The target is a GAF domain-containing protein from Paenibacillus, and the binder is a helical minibinder of 88 residues.

Target sequence: MITIKDHIEQVLDSLRARTGSDFSGLLLMDNPDAGLRWNFVSGNRSIRSKQIILRPGQGLPGLVMRLGRRVILDDSIPDIRKLRFDNPIMLAENLHAVAVIPILKERDILGLLMIGSRKPTLYSSQLIEMIEQEAEMLSPVIEGLKSGPISSR

Starting binder: NEEEEEEELKELAKELQDIFEEIIDEVLEFFDFDKNTKSQLKIMLAQFLKESKKAKNPDALIALFFEKLPLVRRLVNKYLEEQEEDDQ

Here is the predicted structure of the unmutated complex.
């Protein structure tokens, strides 16, 4: 029997392979009191990737949540190499380029889906559309993590 | 559809302009800058406002934001280094 968490890990592995990415991750919006972190990662070289804790509205995840739109940091940006020092996950995983896509249900952001590359990269619109489709399919999966009868309360 | 895309771009520009201004306001509140440094921060905001009107799409506009934001940090760092020298 495969758990929802096992399925998410398989999705991240598959996404990384299909996009040719070095890193993929999923950040969930289900525990704001403990801070935000990349709850699931694939291709990470450091345990610190899962230990980075952000306050709501902080950093790259905070910007994506505030804008409600994807953020692409790739080689179309002059001096992109300097952005790594301002973005802890990019520094921890030595990422040169990232794409962060919100996972939406109606108007709510359920989480963030990310890919990252350790080499100079320009993300094509076709690749970004593929990631956005995966984010769409993850929406009901993430809601499944919240599901469960609580018969005693 | 072209009118909807232009309106969405204007809305995004306003949000990014608000974020940029909030960052500058926070920096100005936290540090007691001289008049010249305060003016340079305001010029950076005005430059972002002007250049953001030239952006062709949302991704380009967000890229511009990430291009300009580190300039604020560099100015703050430069000011702080000058204050350390004056404290000798």
């Amino acid at each position: 029997m495969i758990t929802i968490k096992d399925h998410i890990e398989q999705v991240l592995d598959s996404l990384r392979a299909r996009t040719g990415s070095d890193f993929s991750g999923l950040l969930l919006m289900d525990n704001p009191d403990a801070g935000l972190r990349w709850n699931f990662v694939s291709g990470n070289r450091s345990i610190r990737s899962k230990q980075i804790i952000l306050r709501p509205g902080q950093g790259l995840p905070g910007l994506v949540m505030r804008l409600g739109r994807r953020v692409i940091l790739d080689d179309s940006i002059p001096d992109i190499r300097k952005l790594r020092f301002d973005n802890p996950i990019m520094l921890a995983e030595n990422l040169h380029a990232v794409a962060v896509i919100p996972i939406l249900k109606e108007r709510d952001i359920l989480g963030l889906l990310m890919i990252g590359s350790r080499k100079p990269t320009l993300y094509s619109s076709q690749l970004i559309e593929m990631i956005e489709q995966e984010a769409e399919m993850l929406s009901p999966v993430i809601e499944g993590l919240k599901s469960g009868p609580i018969s005693s309360r | 559809n072209e009118e909807e895309e232009e309106e969405e771009l204007k809305e995004l520009a306003k949000e990014l302009q608000d974020i940029f201004e909030e960052i500058i306001d926070e920096v100005l509140e936290f540090f007691d800058f001289d008049k010249n440094t305060k003016s340079q921060l305001k010029i950076m905001l005005a430059q972002f406002l002007k250049e953001s009107k030239k952006a062709k799409n949302p991704d380009a506009l967000i890229a511009l934001f990430f291009e300009k934001l580190p300039l604020v940090r560099r100015l703050v760092n430069k000011y702080l280094e000058e204050q350390e020298e004056d404290d000798q």

The site considered here spans helical residues of the target (L63, R66, L67, I80, K82, L83, D86), a short strand (V71, I72, L73) and loop residues (R69, R70, I77, P78, D79), mixing hydrophobic and charged side chains.

All structures and outcomes here come from computation, and none from experiment. Each round is compared with the baseline, the best design so far. The first baseline is the starting binder, which the model cannot place on the target with confidence.

## Round 1: A63→G/F66→H/R73→W

Once A63→G/F66→H/R73→W is in the binder's third helix, predicted affinity is lower. Neither design has a reliable pose, so contacts offer no explanation. Glycine tends to destabilize helices, histidine is more polar than phenylalanine, and tryptophan removes a charge, but their effects cannot be separated.

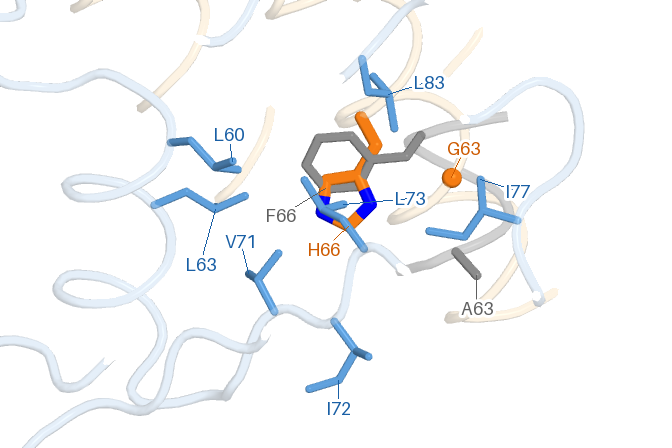
F66→H and A63→G near target L63, V71, L73, I77 and L83, with old side chains gray, new ones orange and target residues blue. Only one of the repeated predictions is pictured each time, with dashes for its possible hydrogen bonds; a bond that most other predictions lack is treated as absent in the text.

## Round 2: L16→F

Against the baseline, the L16→F variant loses on predicted affinity. The larger, more rigid side chain may fit poorly in the first helix, though the binder's placement is too uncertain to tell.

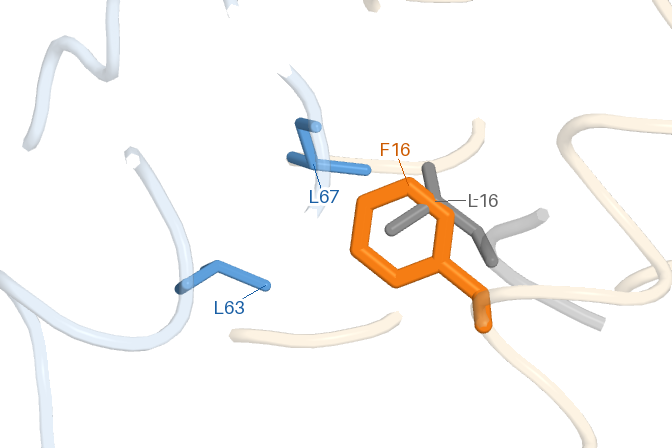
L16→F beside target L63 and L67.

## Round 3: F65→W

The F65→W variant is judged a weaker binder in the model. The substitution enlarges an aromatic side chain in the third helix, and no dependable pose emerges to explain the loss.

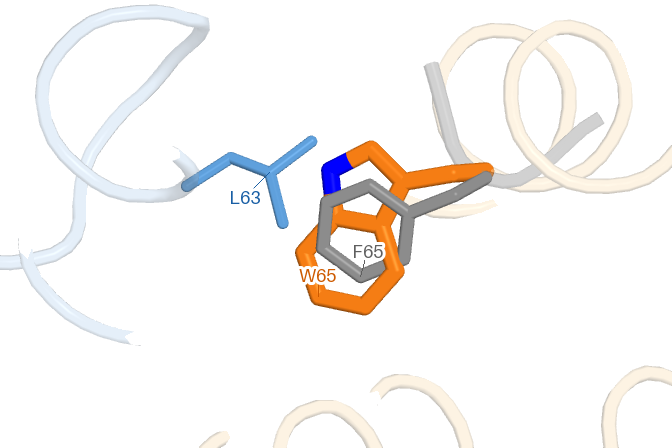
F65→W beside target L63, with the old binder overlaid on the new pose.

## Round 4: F65→N

In the F65→N variant, the binder's computed hold on the target is weaker, and its placement remains unresolved. Since a larger aromatic and a small polar residue both lose, the position may prefer phenylalanine's combination of size and hydrophobicity.

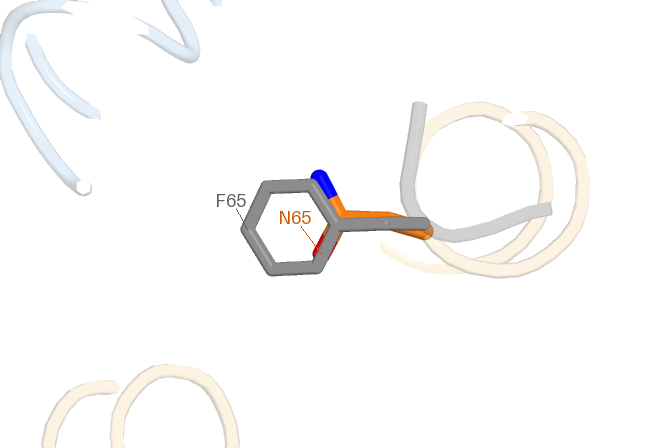
F65→N, with the old binder overlaid on the new pose and no target residue near enough to draw.

## Round 5: E15→Y

The E15→Y variant is expected to bind more weakly than the baseline. An aromatic ring replaces a negative charge in the first helix, but without a trustworthy pose the loss cannot be traced to a contact.

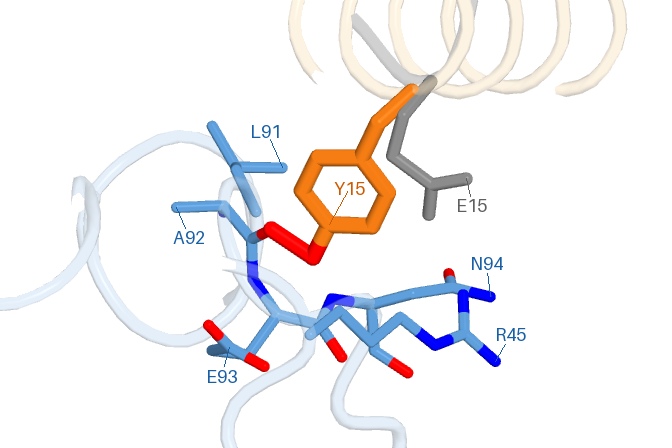
E15→Y near target R45, L91, E93 and N94, with the old binder overlaid on the new pose.

## Round 6: E67→M

With E67→M in the third helix, predicted affinity is about the same. This variant does settle into a pose, with the flexible methionine against target I77, D79 and L83. Those contacts bring no clear advantage, and the substitution is not kept.

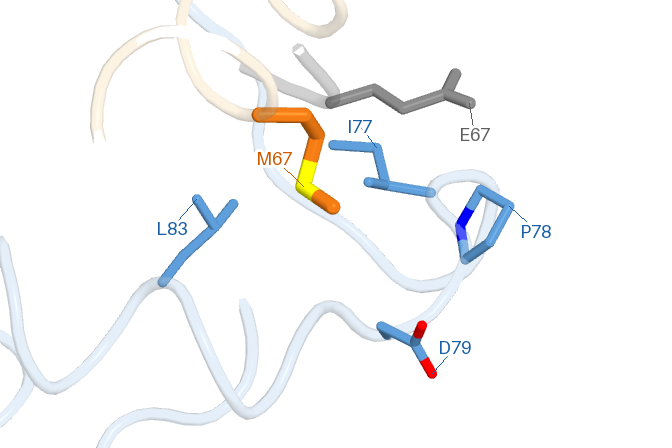
E67→M beside target I77, P78, D79 and L83.

## Round 7: D18→E/F65→H/E67→F

The D18→E/F65→H/E67→F variant falls behind the baseline in predicted affinity. It alters the first and third helices and has no reliable pose. The loss agrees with the earlier replacements of binder F65, although either accompanying substitution could contribute.

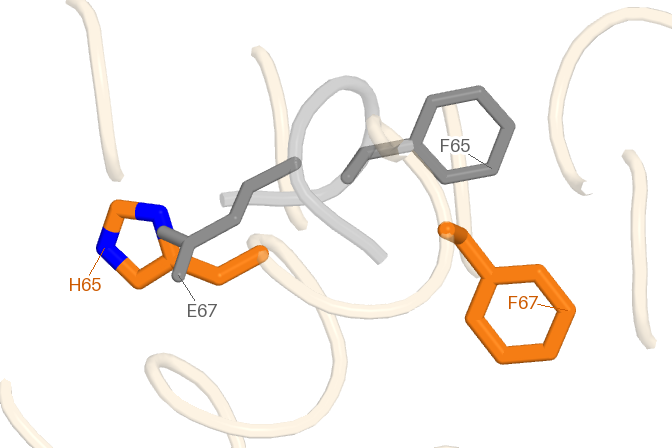
E67→F and F65→H, with the old binder overlaid on the new pose and no target residue within drawing range.

## Round 8: I19→L

The I19→L variant's computed binding is judged equivalent to the baseline's. Moving a branch point in this first-helix side chain preserves its size and hydrophobicity. The pose stays uncertain, and isoleucine remains.

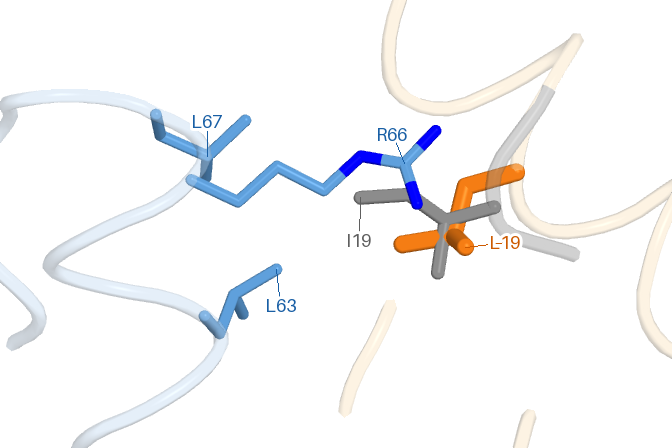
I19→L beside target L63, R66 and L67.

## Round 9: E67→Y

In the E67→Y variant, the modelled hold on the target is essentially unchanged. Tyrosine yields no dependable pose, and like methionine it suggests that removing this charge matters little. The starting binder is still the baseline.

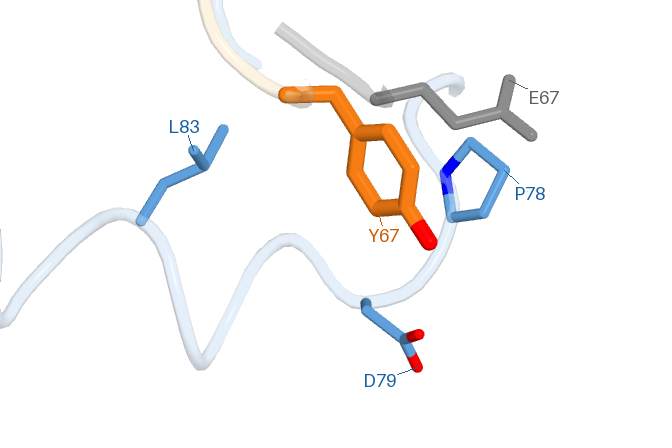
E67→Y beside target P78, D79 and L83.

## Round 10: P70→V

The P70→V variant is predicted to bind far more strongly than the baseline. The binder now adopts a confident pose, with V70 resting against target D79, K82 and L83.

Proline lacks the backbone NH needed for helical hydrogen bonding, so replacing it probably makes the third helix more regular. Valine also offers a compact hydrophobic surface to the target's leucine and to the aliphatic portions of its charged neighbours. Either effect, or both, could explain the gain. This variant becomes the baseline.

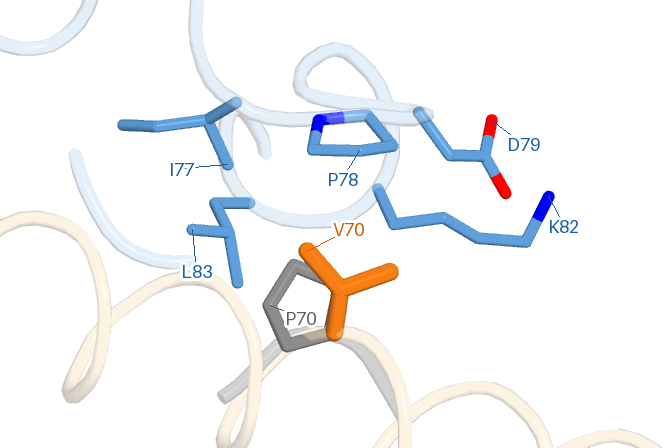
P70→V among target I77, P78, D79, K82 and L83, with the old binder overlaid on the new pose.

## Round 11: E22→Y

Once E22→Y is in the first helix, predicted affinity drops. The glutamate forms a salt bridge with target R66, whereas tyrosine makes no persistent contact. Binder I62 gains packing against target V71, apparently too little to offset the lost charge pair.

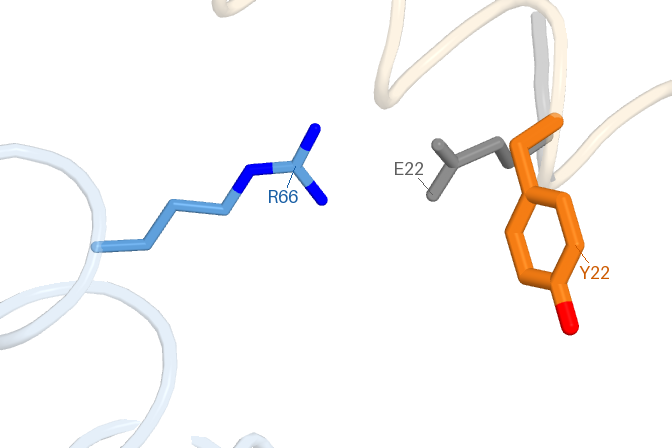
E22→Y beside target R66.

## Round 12: F20→L

Against the baseline, the F20→L variant wins on predicted affinity. Neither side chain at this first-helix position touches the target steadily, but binder R74 gains contact with target K82. The effect seems indirect, perhaps because the smaller leucine lets the binder's helices settle differently. F20→L is carried forward.

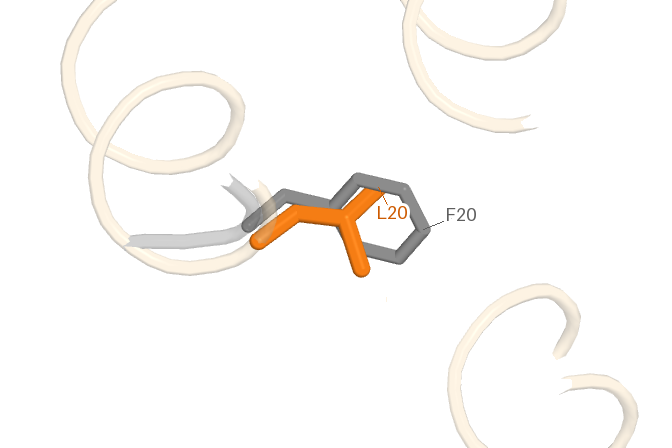
F20→L, with no target residue near enough to draw.

## Round 13: E67→W

The E67→W variant is judged comparable to the baseline in modelled binding. Glutamate and tryptophan both lie against target P78. The large ring finds no new partner, consistent with a tolerant position at the edge of the interface, and E67 stays.

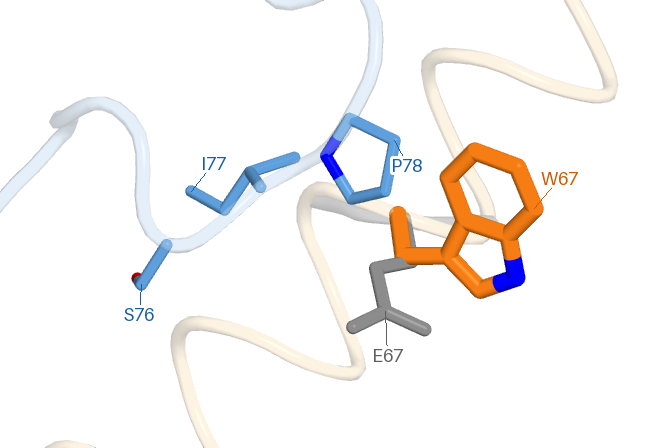
E67→W beside target S76, I77 and P78.

## Round 14: E22→W

In the E22→W variant, the binder's predicted grip is weaker. As with tyrosine, the salt bridge to target R66 disappears, the ring finds no stable partner, and binder I62 gains contact with target V71. The repeated loss suggests that the negative charge is worth more here than aromatic surface.

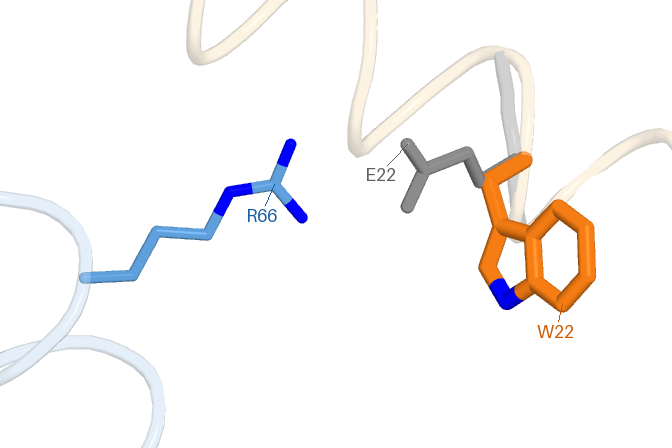
E22→W beside target R66.

## Round 15: E67→K/R73→H/R74→K

The E67→K/R73→H/R74→K variant is expected to bind on par with the baseline. Along the third helix, K67 still touches target P78, and K74 preserves both the packing on target D79 and K82 and the salt bridge to D79. H73 gives up arginine's contact with target K82 and exchanges its salt bridge to target D86 for a hydrogen bond. Binder L69 gains packing on target L83.

Both target aspartates retain a partner, which may explain the tie. The set is not kept.

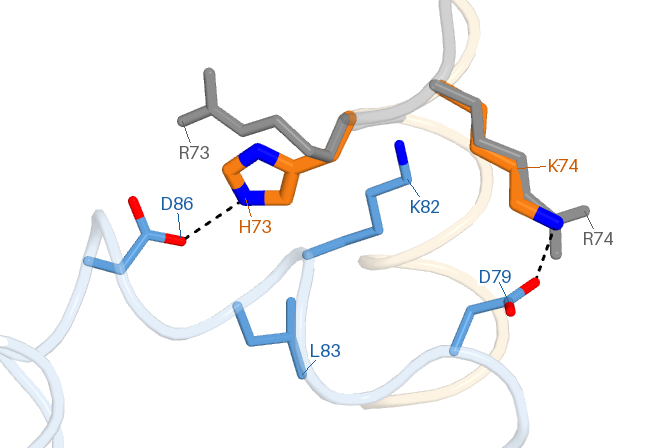
R74→K and R73→H beside target D79, K82, L83 and D86.

## Round 16: D18→K/L45→A/F66→L

With D18→K/L45→A/F66→L in the sequence, predicted affinity is higher. In the third helix, F66 reaches target L60, L63, V71, L73, I77 and L83, while the smaller leucine retains only L73, I77 and L83. Binder I62 gains contact with target V71, and binder E15 loses its packing on target L67.

Position 45, in the second helix, has no lasting target contact before or after. In the first helix, D18 only grazes target R66, and K18 puts a like charge near it, which would normally be unfavorable.

The contacts do not readily explain the gain. Leucine may seat more comfortably in the hydrophobic patch, but no substitution is tested alone, so none can take the credit. All three enter the baseline.

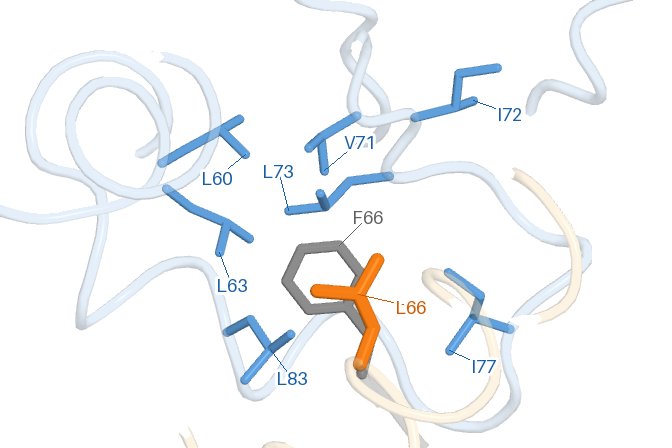
F66→L among target L60, L63, V71, L73, I77 and L83.

## Round 17: F30→K

The F30→K variant ties with the baseline on predicted affinity. Neither residue at this first-helix position engages the target consistently, which may be why such a large chemical change has little effect. F30 is retained.

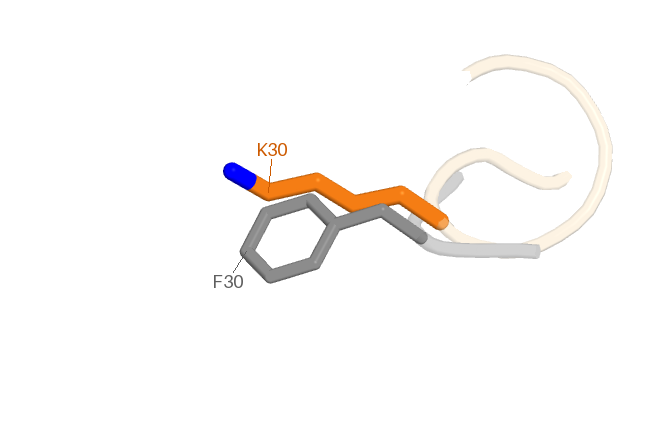
F30→K, with no target residue within drawing range.

## Round 18: K18→R/I19→V/E67→S

The K18→R/I19→V/E67→S variant is judged equivalent to the baseline in computed binding. R18 keeps a positive charge near target R66, and V19 packs against that arginine as isoleucine does. S67 gives up the contact with target P78 and only brushes I77. The first-helix changes are conservative and position 67 appears permissive, which fits the tie. The baseline stands.

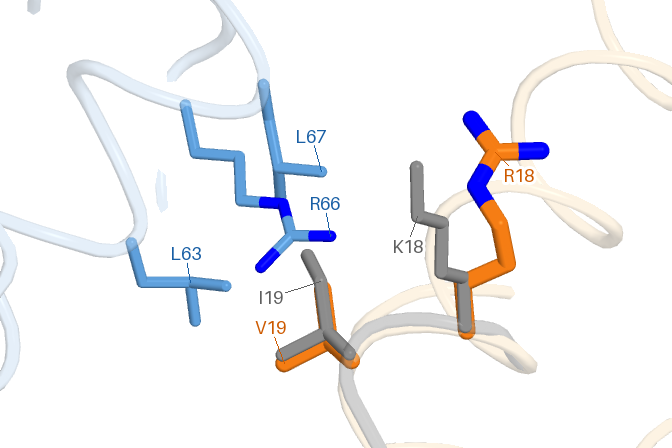
I19→V and K18→R beside target L63, R66 and L67.

## What the target wants

The best design is the round 16 variant, carrying D18→K/F20→L/L45→A/F66→L/P70→V. It has a confident modelled interface and is predicted to bind far better than the starting binder.

Final binder: NEEEEEEELKELAKELQKILEEIIDEVLEFFDFDKNTKSQLKIMAAQFLKESKKAKNPDALIALFLEKLVLVRRLVNKYLEEQEEDDQ

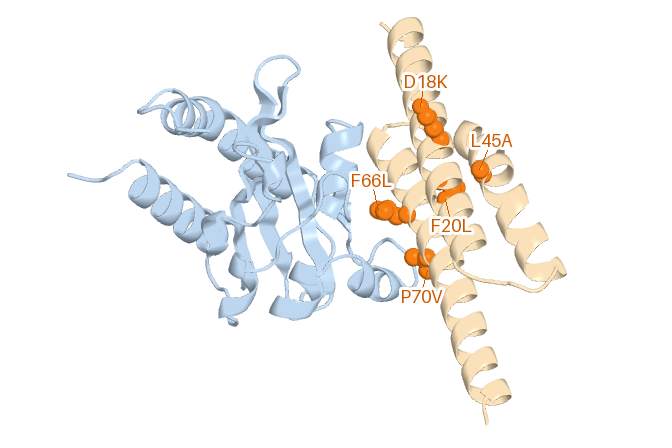
The final complex, with the target pale blue, the binder pale orange and side chains that differ from the start as orange spheres.

The predictions favor a hydrophobic face on the binder's third helix, with valine rather than proline at position 70 as the clearest preference. V70 and L69 meet target L83, L66 covers target L73, I77 and L83, I62 lies against target L67, R69 and V71, and F65 rests on target L63. The first helix adds L12 against target R69, L16 against target L67 and I19 against target R66. Behind the interface, leucine is preferred to phenylalanine at position 20.

Complementary charges border this face. Acidic binder residues E15 and E22 pair with target R66, and D59 with target R70. Basic R73 and R74 pair with target D86 and D79, respectively, and histidine at 73 with lysine at 74 is tolerated in the combination tested. Binder position 67 accepts varied side chains without a predicted gain.

The predictions argue against restoring proline at 70 or trading the glutamate at 22 for an aromatic ring. They also disfavor E15→Y, L16→F and replacement of F65, although that evidence comes from designs without a reliable pose.